# Editing a nanobody against the protease Prp

The target is the ribosomal processing cysteine protease Prp from Lachnospiraceae.

Target sequence: MISITVCKDKTKGYRELRCEGHALFGYRGSDVVCAAVSVLVINTINGIEQFTEDAFTLDTWSEDETDSSRKPFGRKRGRKDRRQEEQNHIDVKFTEPVSERTTLLMDVLMQGLTEIQSEYGESYVTVTIKEV

Starting nanobody: QVQLQESGGGLVQAGGSLRLSCAASGRIFSDHPMGWFRQAPGKEREFVAAIRRRGGSTYDADSVKGRFAISRDNAKNTVYLQMNSLKPEDTAVYYCAAHKNVVGFPSVDNVAYWGQGTQVTVSS

Modelled complex:
């Protein structure tokens, strides 16, 4: 299950995108829903970085289910135990009011995530929108 | 053909400074966020710092925050790592990296192109 939280402000626009879930990035898996969500999120963040000048902070980390210590995610190592799952985290925060381009990219992301949630149910992906 | 070329490594005393440079091809430089990793003997390659394609935002590992600063000169297709207050623990081979995207900055799997590496040695 992947959890998406988006914070919006009436004046400044999108403020934060927070994503968390196992197998979110860095591993090719059999879970097509998680892969679809991950591609939409990564593509949107990359697009904002490449095609806008909006400032944002980006924080990413991983944790094992048995070890809550924060680790860099996507680390390449020989895997010893395939039954262990990483919990991946992405936190994007906009530090200024966002441009029209960022608004459009975020609106398209939200459309895609909402469609996935509708088709596959909240057991796979949940999308929460907060007014701030 | 060499697509990323580091320079500026060397021997420096603890507390000293060095500035590393990485010259990139124009296409690599314009198409990728740029960054630095390092690898000490017997350890895994670790993230140091990265900067967006267009500049502005930078991302630093906690171990170097406040001491190292990444910057870029778009006219010269060059990224820099200013290293201040150097410690013996900073001794490593430093690698320039062209990243695939910004989301995976800490991960070696997010690197599309690596430089050859430049040695930095900090003596006590």
């Amino acid at each position: 299950m992947i959890s998406i939280t988006v914070c919006k402000d009436k004046t400044k626009g999108y403020r934060e995108l927070r994503c968390e879930g196992h197998a979110l990035f860095g591993y090719r898996g059999s879970d097509v829903v998680c892969a679809a969500v991950s591609v939409l999120v990564i593509n949107t963040i990359n697009g904002i970085e490449q095609f806008t000048e909006d400032a944002f902070t980006l924080d990413t980390w991983s944790e094992d289910e048995t070890d809550s210590s924060r680790k860099p995610f996507g680390r390449k190592r020989g895997r010893k135990d395939r039954r262990q799952e990483e919990q991946n985290h992405i936190d994007v925060k906009f530090t200024e009011p966002v441009s029209e381009r960022t608004t459009l990219l975020m609106d398209v992301l939200m459309q895609g995530l909402t469609e996935i949630q509708s088709e596959y149910g909240e057991s796979y992906v949940t999308v929460t929108i907060k007014e701030v | 053909q060499v697509q990323l070329q580091e320079s500026g490594g060397g021997l420096v005393q603890a507390g000293g400074s060095l500035r590393l440079s990485c010259a990139a091809s124009g296409r690599i430089f314009s198409d990728h966020p740029m960054g630095w990793f390092r690898q000490a003997p017997g350890k895994e390659r670790e993230f140091v710092a990265a900067i967006r394609r267009r500049g502005g935002s930078t991302y630093d590992a906690d171990s170097v925050k406040g001491r190292f600063a990444i910057s870029r000169d778009n006219a010269k297709n060059t990224v820099y790592l200013q290293m201040n207050s150097l410690k013996p623990e900073d001794t490593a081979v430093y690698y320039c990296a062209a990243h695939k995207n910004v989301v995976g900055f800490p991960s070696v799997d997010n690197v599309a192109y690596w430089g050859q590496g430049t040695q930095v040695t900090v003596s006590s």

All structures here are computed, as is every verdict on whether an edit strengthens, weakens or maintains binding; nothing is measured. Numbering runs sequentially along each chain, without an antibody scheme.

## Ile28Thr + Val102Ile

The binder's Ile28, in CDR1, has no lasting target contact, while Val102, in CDR3, rests against the target's Glu49 and Leu58. Predicted affinity rises, and both edits are kept.

Thr28 also stays clear of the target. Ile102 retains valine's partners, and the binder's Phe105 now reaches target Leu58. A slightly larger branched side chain may fill this spot better, though the edits are not tested separately.

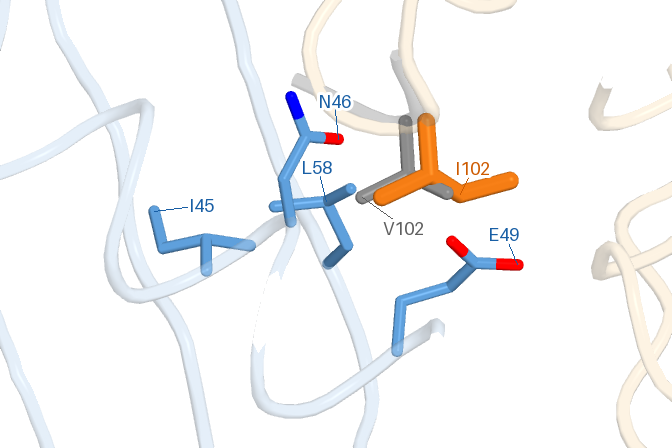
Val102Ile beside target Ile45, Asn46, Glu49 and Leu58, with the old side chain gray, the new one orange and target residues blue. The close-ups each come from a single predicted structure, whose polar contacts are dashed; only those that persist from model to model count as bonds in the text.

## Pro106Arg

Pro106, in CDR3, only grazes the target's Thr60. Arginine is expected to help, and it carries forward.

Arg106 brushes target Leu58, Asp59 and Thr60. Attraction to the acidic Asp59 is plausible, but such faint contacts do not explain the gain.

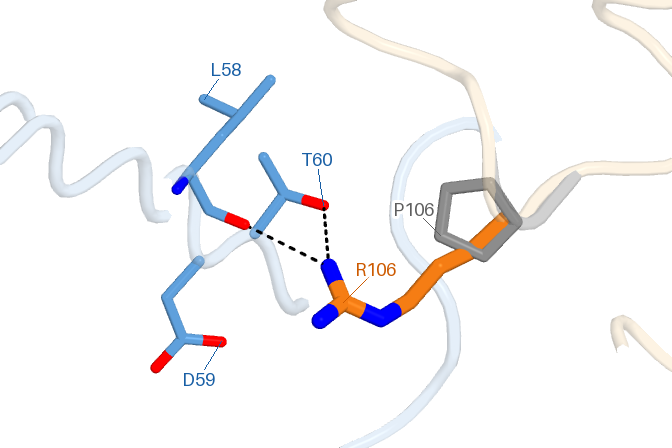
Pro106Arg with target Leu58, Asp59 and Thr60.

## Arg54Ser + Tyr59Asn

In CDR2, Arg54 hydrogen-bonds to the backbone of target Gln50 and forms a salt bridge with Glu53. Tyr59 bonds to the backbone of target Phe56. Predicted affinity holds about level, and neither edit is adopted.

Both shorter side chains lose these bonds. The binder's Val103 and Arg106, however, gain backbone hydrogen bonds with target Thr60, which may offset the loss.

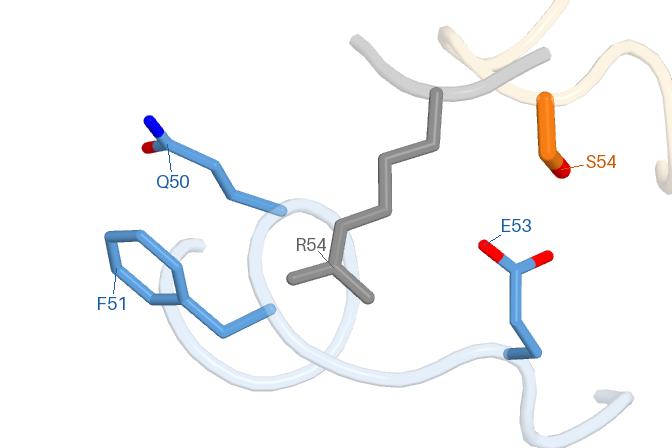
Arg54Ser with target Gln50, Phe51 and Glu53.

## Tyr59Asn + Gly104Leu

Tyr59 again starts bonded to the target's Phe56 backbone, and Gly104, in CDR3, makes no steady contact. The pair is expected to help, giving a new best design so far.

The binder shifts its pose. Asn59 bonds to the backbone of target Leu58, and Leu104 settles against target Tyr27, Ile42 and Phe73. The binder's Arg52 moves its backbone bonding to target Phe56. Covering hydrophobic surface with leucine is a likely benefit, but the credit cannot be divided.

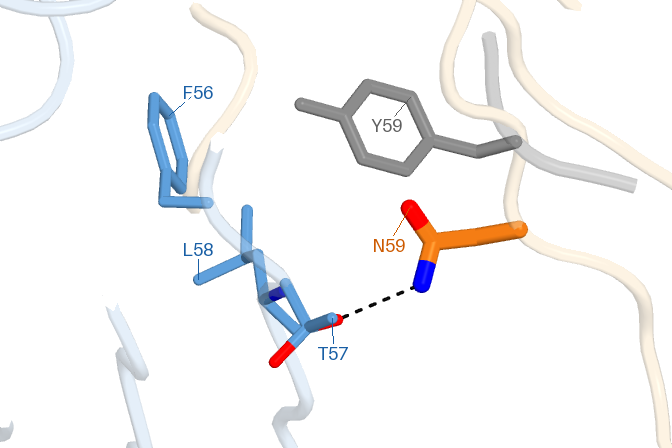
Tyr59Asn with target Phe56, Thr57 and Leu58.

## Arg54Ser

In this pose, Arg54 hydrogen-bonds to the backbones of target Gln50 and Thr52 and lies against Glu53. With serine, predicted affinity falls sharply.

Ser54 merely skims target Glu49 and Glu53. Arginine can donate hydrogen bonds to exposed carbonyls at this helix end, which serine is probably too short to reach. The earlier tolerance of serine came in a different pose and with a second edit.

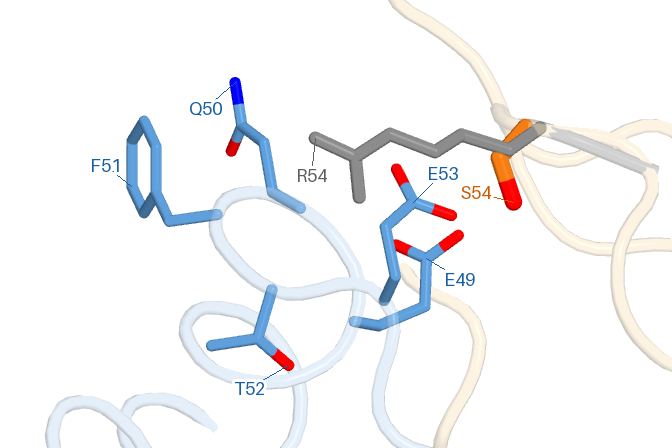
Arg54Ser with target Glu49 through Glu53.

## Arg52Leu + Asp109Pro

Arg52, in CDR2, lies against target Glu49 and Phe56 and bonds to the Phe56 backbone. Asp109, in CDR3, contacts target Tyr27 and Lys76. These edits are expected to hurt badly.

Leu52 keeps only the packing with Phe56, and Pro109 has no steady partner. The pose moves, and the binder's Arg54 and Asn59 lose bonds to the target backbone. Removing arginine's hydrogen-bond donors or constraining the loop with proline could each be responsible.

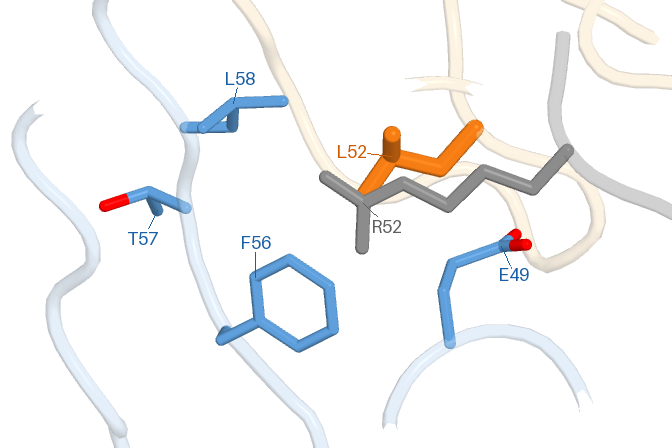
Arg52Leu with target Glu49, Phe56, Thr57 and Leu58.

## Lys100Gly + Asn101Tyr

Both CDR3 residues meet the target's Asn46, Lys100 faintly and Asn101 more closely. Predicted affinity drops steeply.

Gly100 remains marginal. Tyr101 contacts target Ile42 as well as Asn46, but the binder's Leu104 loses Ile42. The ring may displace a useful neighbor, or glycine may loosen the loop.

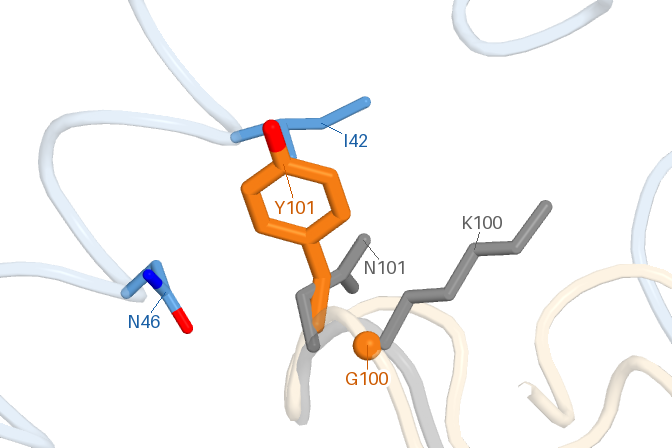
Asn101Tyr and Lys100Gly with target Ile42 and Asn46.

## Asn101Val + Val103Gly

Asn101 sits against target Asn46, and Val103 covers the target helix at Ile42 and Ile45. A large loss of affinity is predicted.

The variant cannot be placed reliably, so its contacts are unknown. Glycine removes a hydrophobic side chain from a hydrophobic patch, a plausible cost, although losing the polar Asn101 may matter too.

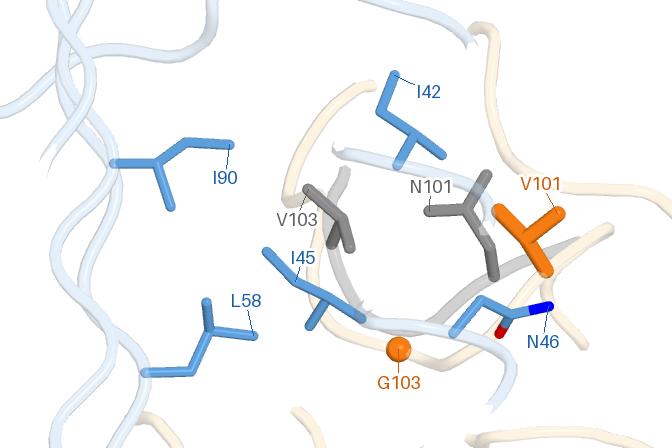
Val103Gly and Asn101Val, overlaid on the earlier design's pose, with target Ile42, Ile45, Asn46, Leu58 and Ile90.

## Arg54Tyr + Ser107His

Arg54 holds the backbone of target Gln50 and Thr52, while Ser107, in CDR3, just reaches target Tyr27. The combination is expected to hurt considerably.

His107 makes fuller contact with Tyr27, but Tyr54 only brushes target Glu49, Gln50 and Thr52. The binder's Arg53 also loses a hydrogen bond to target Asn46. Bulk at position 54 seems no substitute for arginine's bonding, though histidine may share the blame.

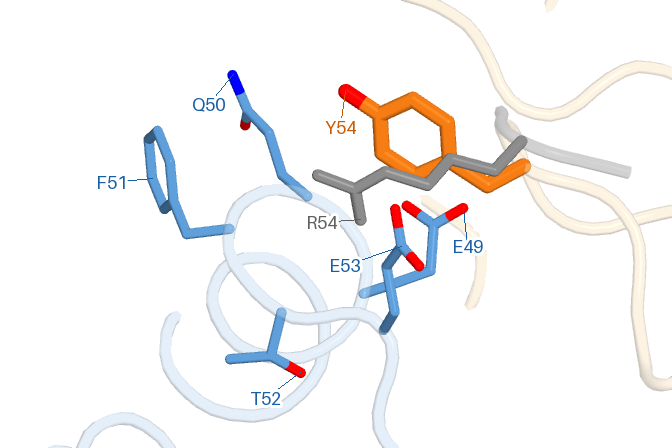
Arg54Tyr with target Glu49 through Glu53.

## Ile102Leu

Ile102 nestles against the target's Glu49 and Leu58. Although leucine is its isomer, predicted affinity falls a long way.

Leu102 keeps both partners and adds target Phe56. Meanwhile, the binder's Arg52 trades its Phe56 backbone bond for others, and Leu104 leaves target Ile42. Shape appears to matter: valine and isoleucine branch close to the backbone, whereas leucine branches farther out and may disturb its neighbors.

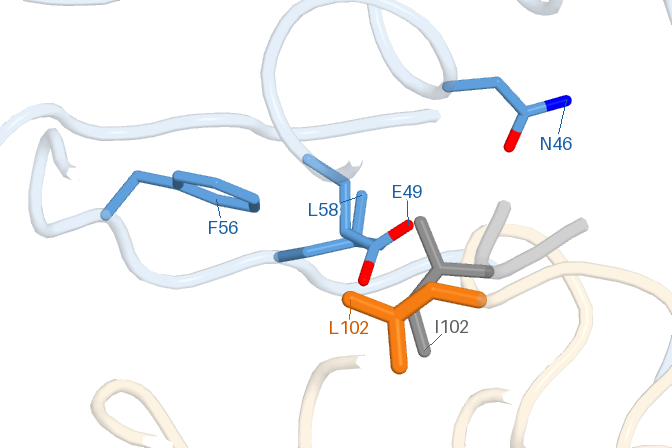
Ile102Leu with target Asn46, Glu49, Phe56 and Leu58.

## Arg54Lys + Ser107Trp

Arg54 starts with its bonds to the target's Gln50 and Thr52 backbone, and Ser107 with its light touch on target Tyr27. The edits are expected to hurt severely.

No trustworthy binding arrangement emerges. Lysine preserves the charge but lacks arginine's broad, flat hydrogen-bonding group, and tryptophan may be too large. Either could account for the result.

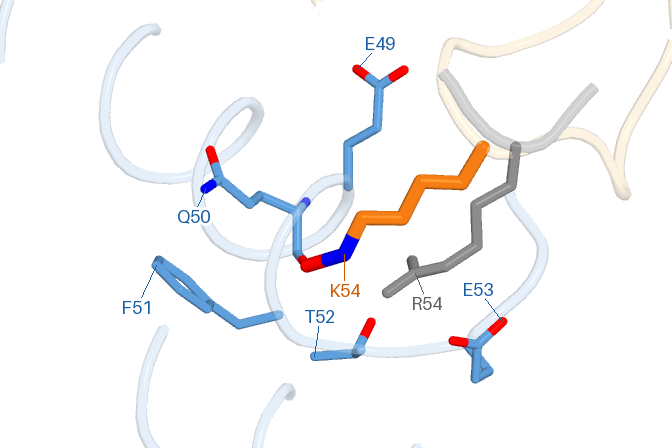
Arg54Lys with target Glu49 through Glu53.

## Lys100Leu + Arg106Ser

Lys100 has only a glancing contact with target Asn46. Arg106 now forms a salt bridge with target Asp59, bonds to the Thr60 backbone and rests on Pro72. Predicted affinity rises, and this becomes the best design so far.

Leu100 stays peripheral, while Ser106 bonds to the backbone of target Phe73. Elsewhere in the binder, Asn101 reaches target Ile42, the Ile102 backbone bonds to target Asn46, and framework Glu44 meets target Lys76. CDR3 may seat better against the helix, outweighing the lost salt bridge, but neither edit is isolated.

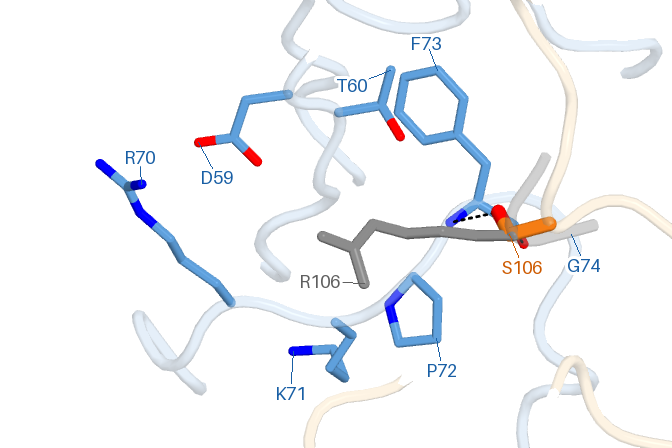
Arg106Ser with target Asp59, Thr60 and Arg70 through Gly74.

## Arg54Ser

With CDR3 revised, Arg54 still bonds to the backbones of target Gln50 and Thr52. Serine is again expected to hurt greatly.

Ser54 only grazes target Glu49, and the binder's Ile102 loses its bond to target Asn46. This suggests that the CDR2 anchor also helps position CDR3.

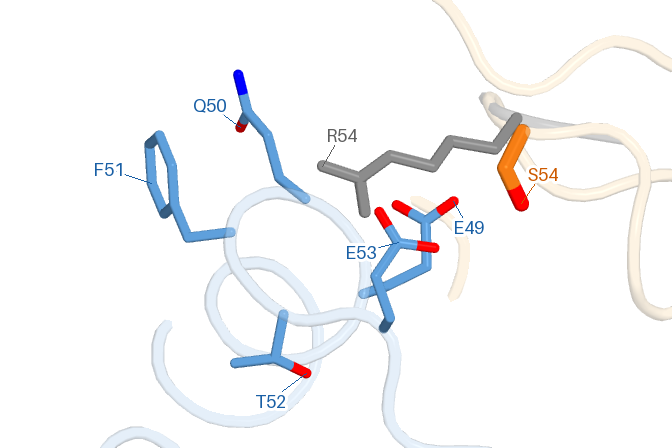
Arg54Ser with target Glu49 through Glu53.

## Asn101Ser + Ile102His

Asn101 contacts target Ile42 and Asn46. Ile102 bonds through its backbone to target Asn46 and fits against Glu49 and Leu58. Predicted affinity plunges.

The modelled complex is too uncertain to interpret. A polar ring may suit isoleucine's site poorly, and serine offers less surface than asparagine.

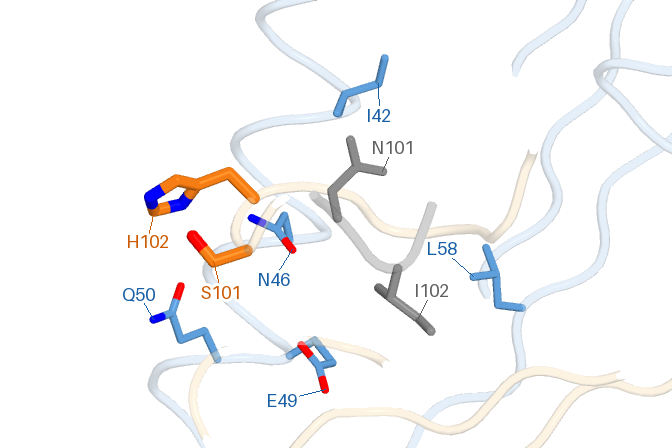
Ile102His and Asn101Ser, overlaid on the earlier design's pose, with target Ile42, Asn46, Glu49, Gln50 and Leu58.

## Arg53Tyr

Arg53, in CDR2, hydrogen-bonds to target Asn46, lies along Glu49 and Gln50, and engages Glu49 through both its backbone and a salt bridge. Predicted affinity falls.

Tyr53 preserves the packing but loses the polar interactions. The binder's Arg52 picks up a salt bridge with target Glu49, which may cushion the loss.

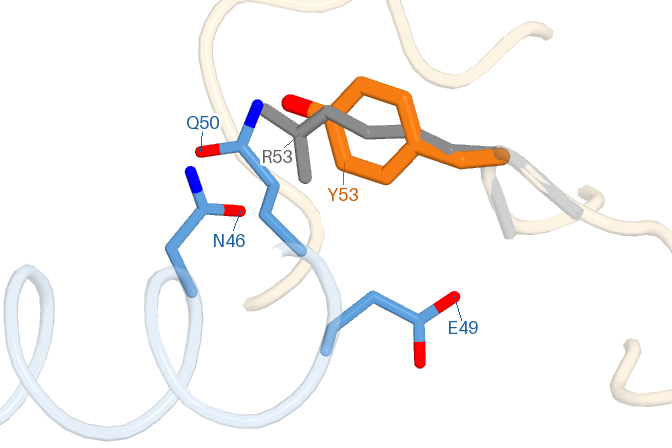
Arg53Tyr with target Asn46, Glu49 and Gln50.

## Arg52Pro

Arg52 spans target Glu49 and Phe56 and bonds to the latter's backbone. Proline is expected to hurt substantially.

Pro52 touches only Glu49, and the binder's Ile102 loses its bond to target Asn46. Like leucine, proline cannot donate a side-chain hydrogen bond to the target strand, and it may also distort CDR2.

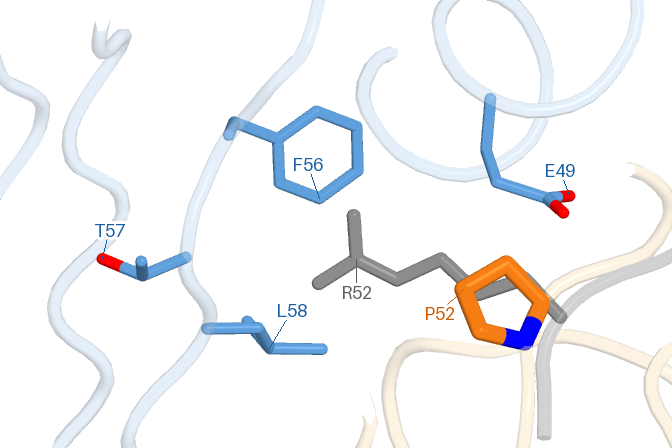
Arg52Pro with target Glu49, Phe56, Thr57 and Leu58.

## Arg54Ser + Ser106Arg

Arg54 bonds to the target backbone at Gln50 and Thr52, and Ser106 does so at Phe73. Predicted affinity falls heavily.

Ser54 loses its anchorage. Arg106 recovers its contacts with target Asp59, Thr60 and Pro72, but sits near the like-charged target Arg70. Arg54Ser alone already causes a large predicted loss, so Arg106 evidently fails to rescue it, and its own effect is unclear.

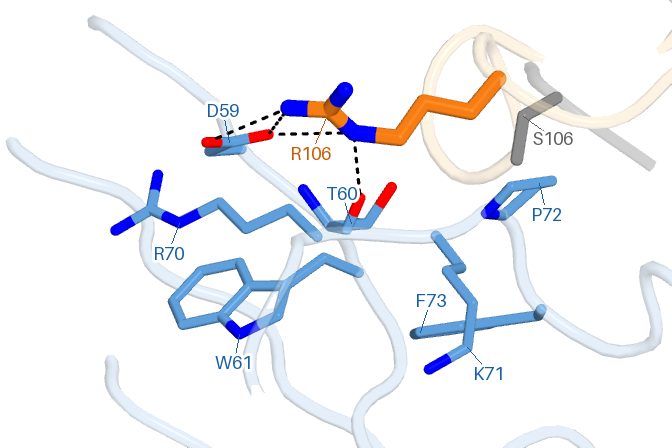
Ser106Arg with target Asp59, Thr60, Trp61 and Arg70 through Phe73.

## The final design

The best design overall carries Ile28Thr + Tyr59Asn + Lys100Leu + Val102Ile + Gly104Leu + Pro106Ser. Its interface is modelled with confidence, and it is predicted to bind far better than the starting nanobody.

Final sequence: QVQLQESGGGLVQAGGSLRLSCAASGRTFSDHPMGWFRQAPGKEREFVAAIRRRGGSTNDADSVKGRFAISRDNAKNTVYLQMNSLKPEDTAVYYCAAHLNIVLFSSVDNVAYWGQGTQVTVSS

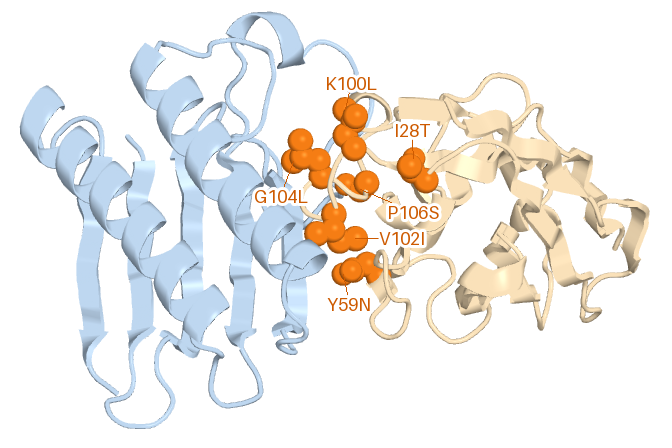
The whole final complex, with the target pale blue, the binder pale orange and side chains that differ from the start as orange spheres.

## What this target wants from a binder

The predictions favor arginine at binder positions 52, 53 and 54, facing the acidic, carbonyl-rich stretch from target Glu49 to Phe56. Arg52 and Arg54 hydrogen-bond to the target backbone, while Arg53 engages target Asn46 and Glu49. The binder's Asn59 extends the backbone bonding to target Leu58.

In CDR3, they favor well-fitted hydrophobic side chains: Ile102 against target Glu49 and Leu58, Val103 on Ile42 and Ile45, Leu104 on Ile42 and Phe73, and Phe105 on Leu58 and Thr60. The binder's Asn101, beside target Asn46, is worth retaining, though it is only ever changed alongside another residue. Position 106 is more permissive, with serine favored in combination with Leu100.

In the final pose, the predictions argue against replacing the CDR2 arginines, moving the branch point at position 102, or pairing changes that strip or crowd the center of CDR3. An added contact is not expected to help when it comes at the cost of those around it.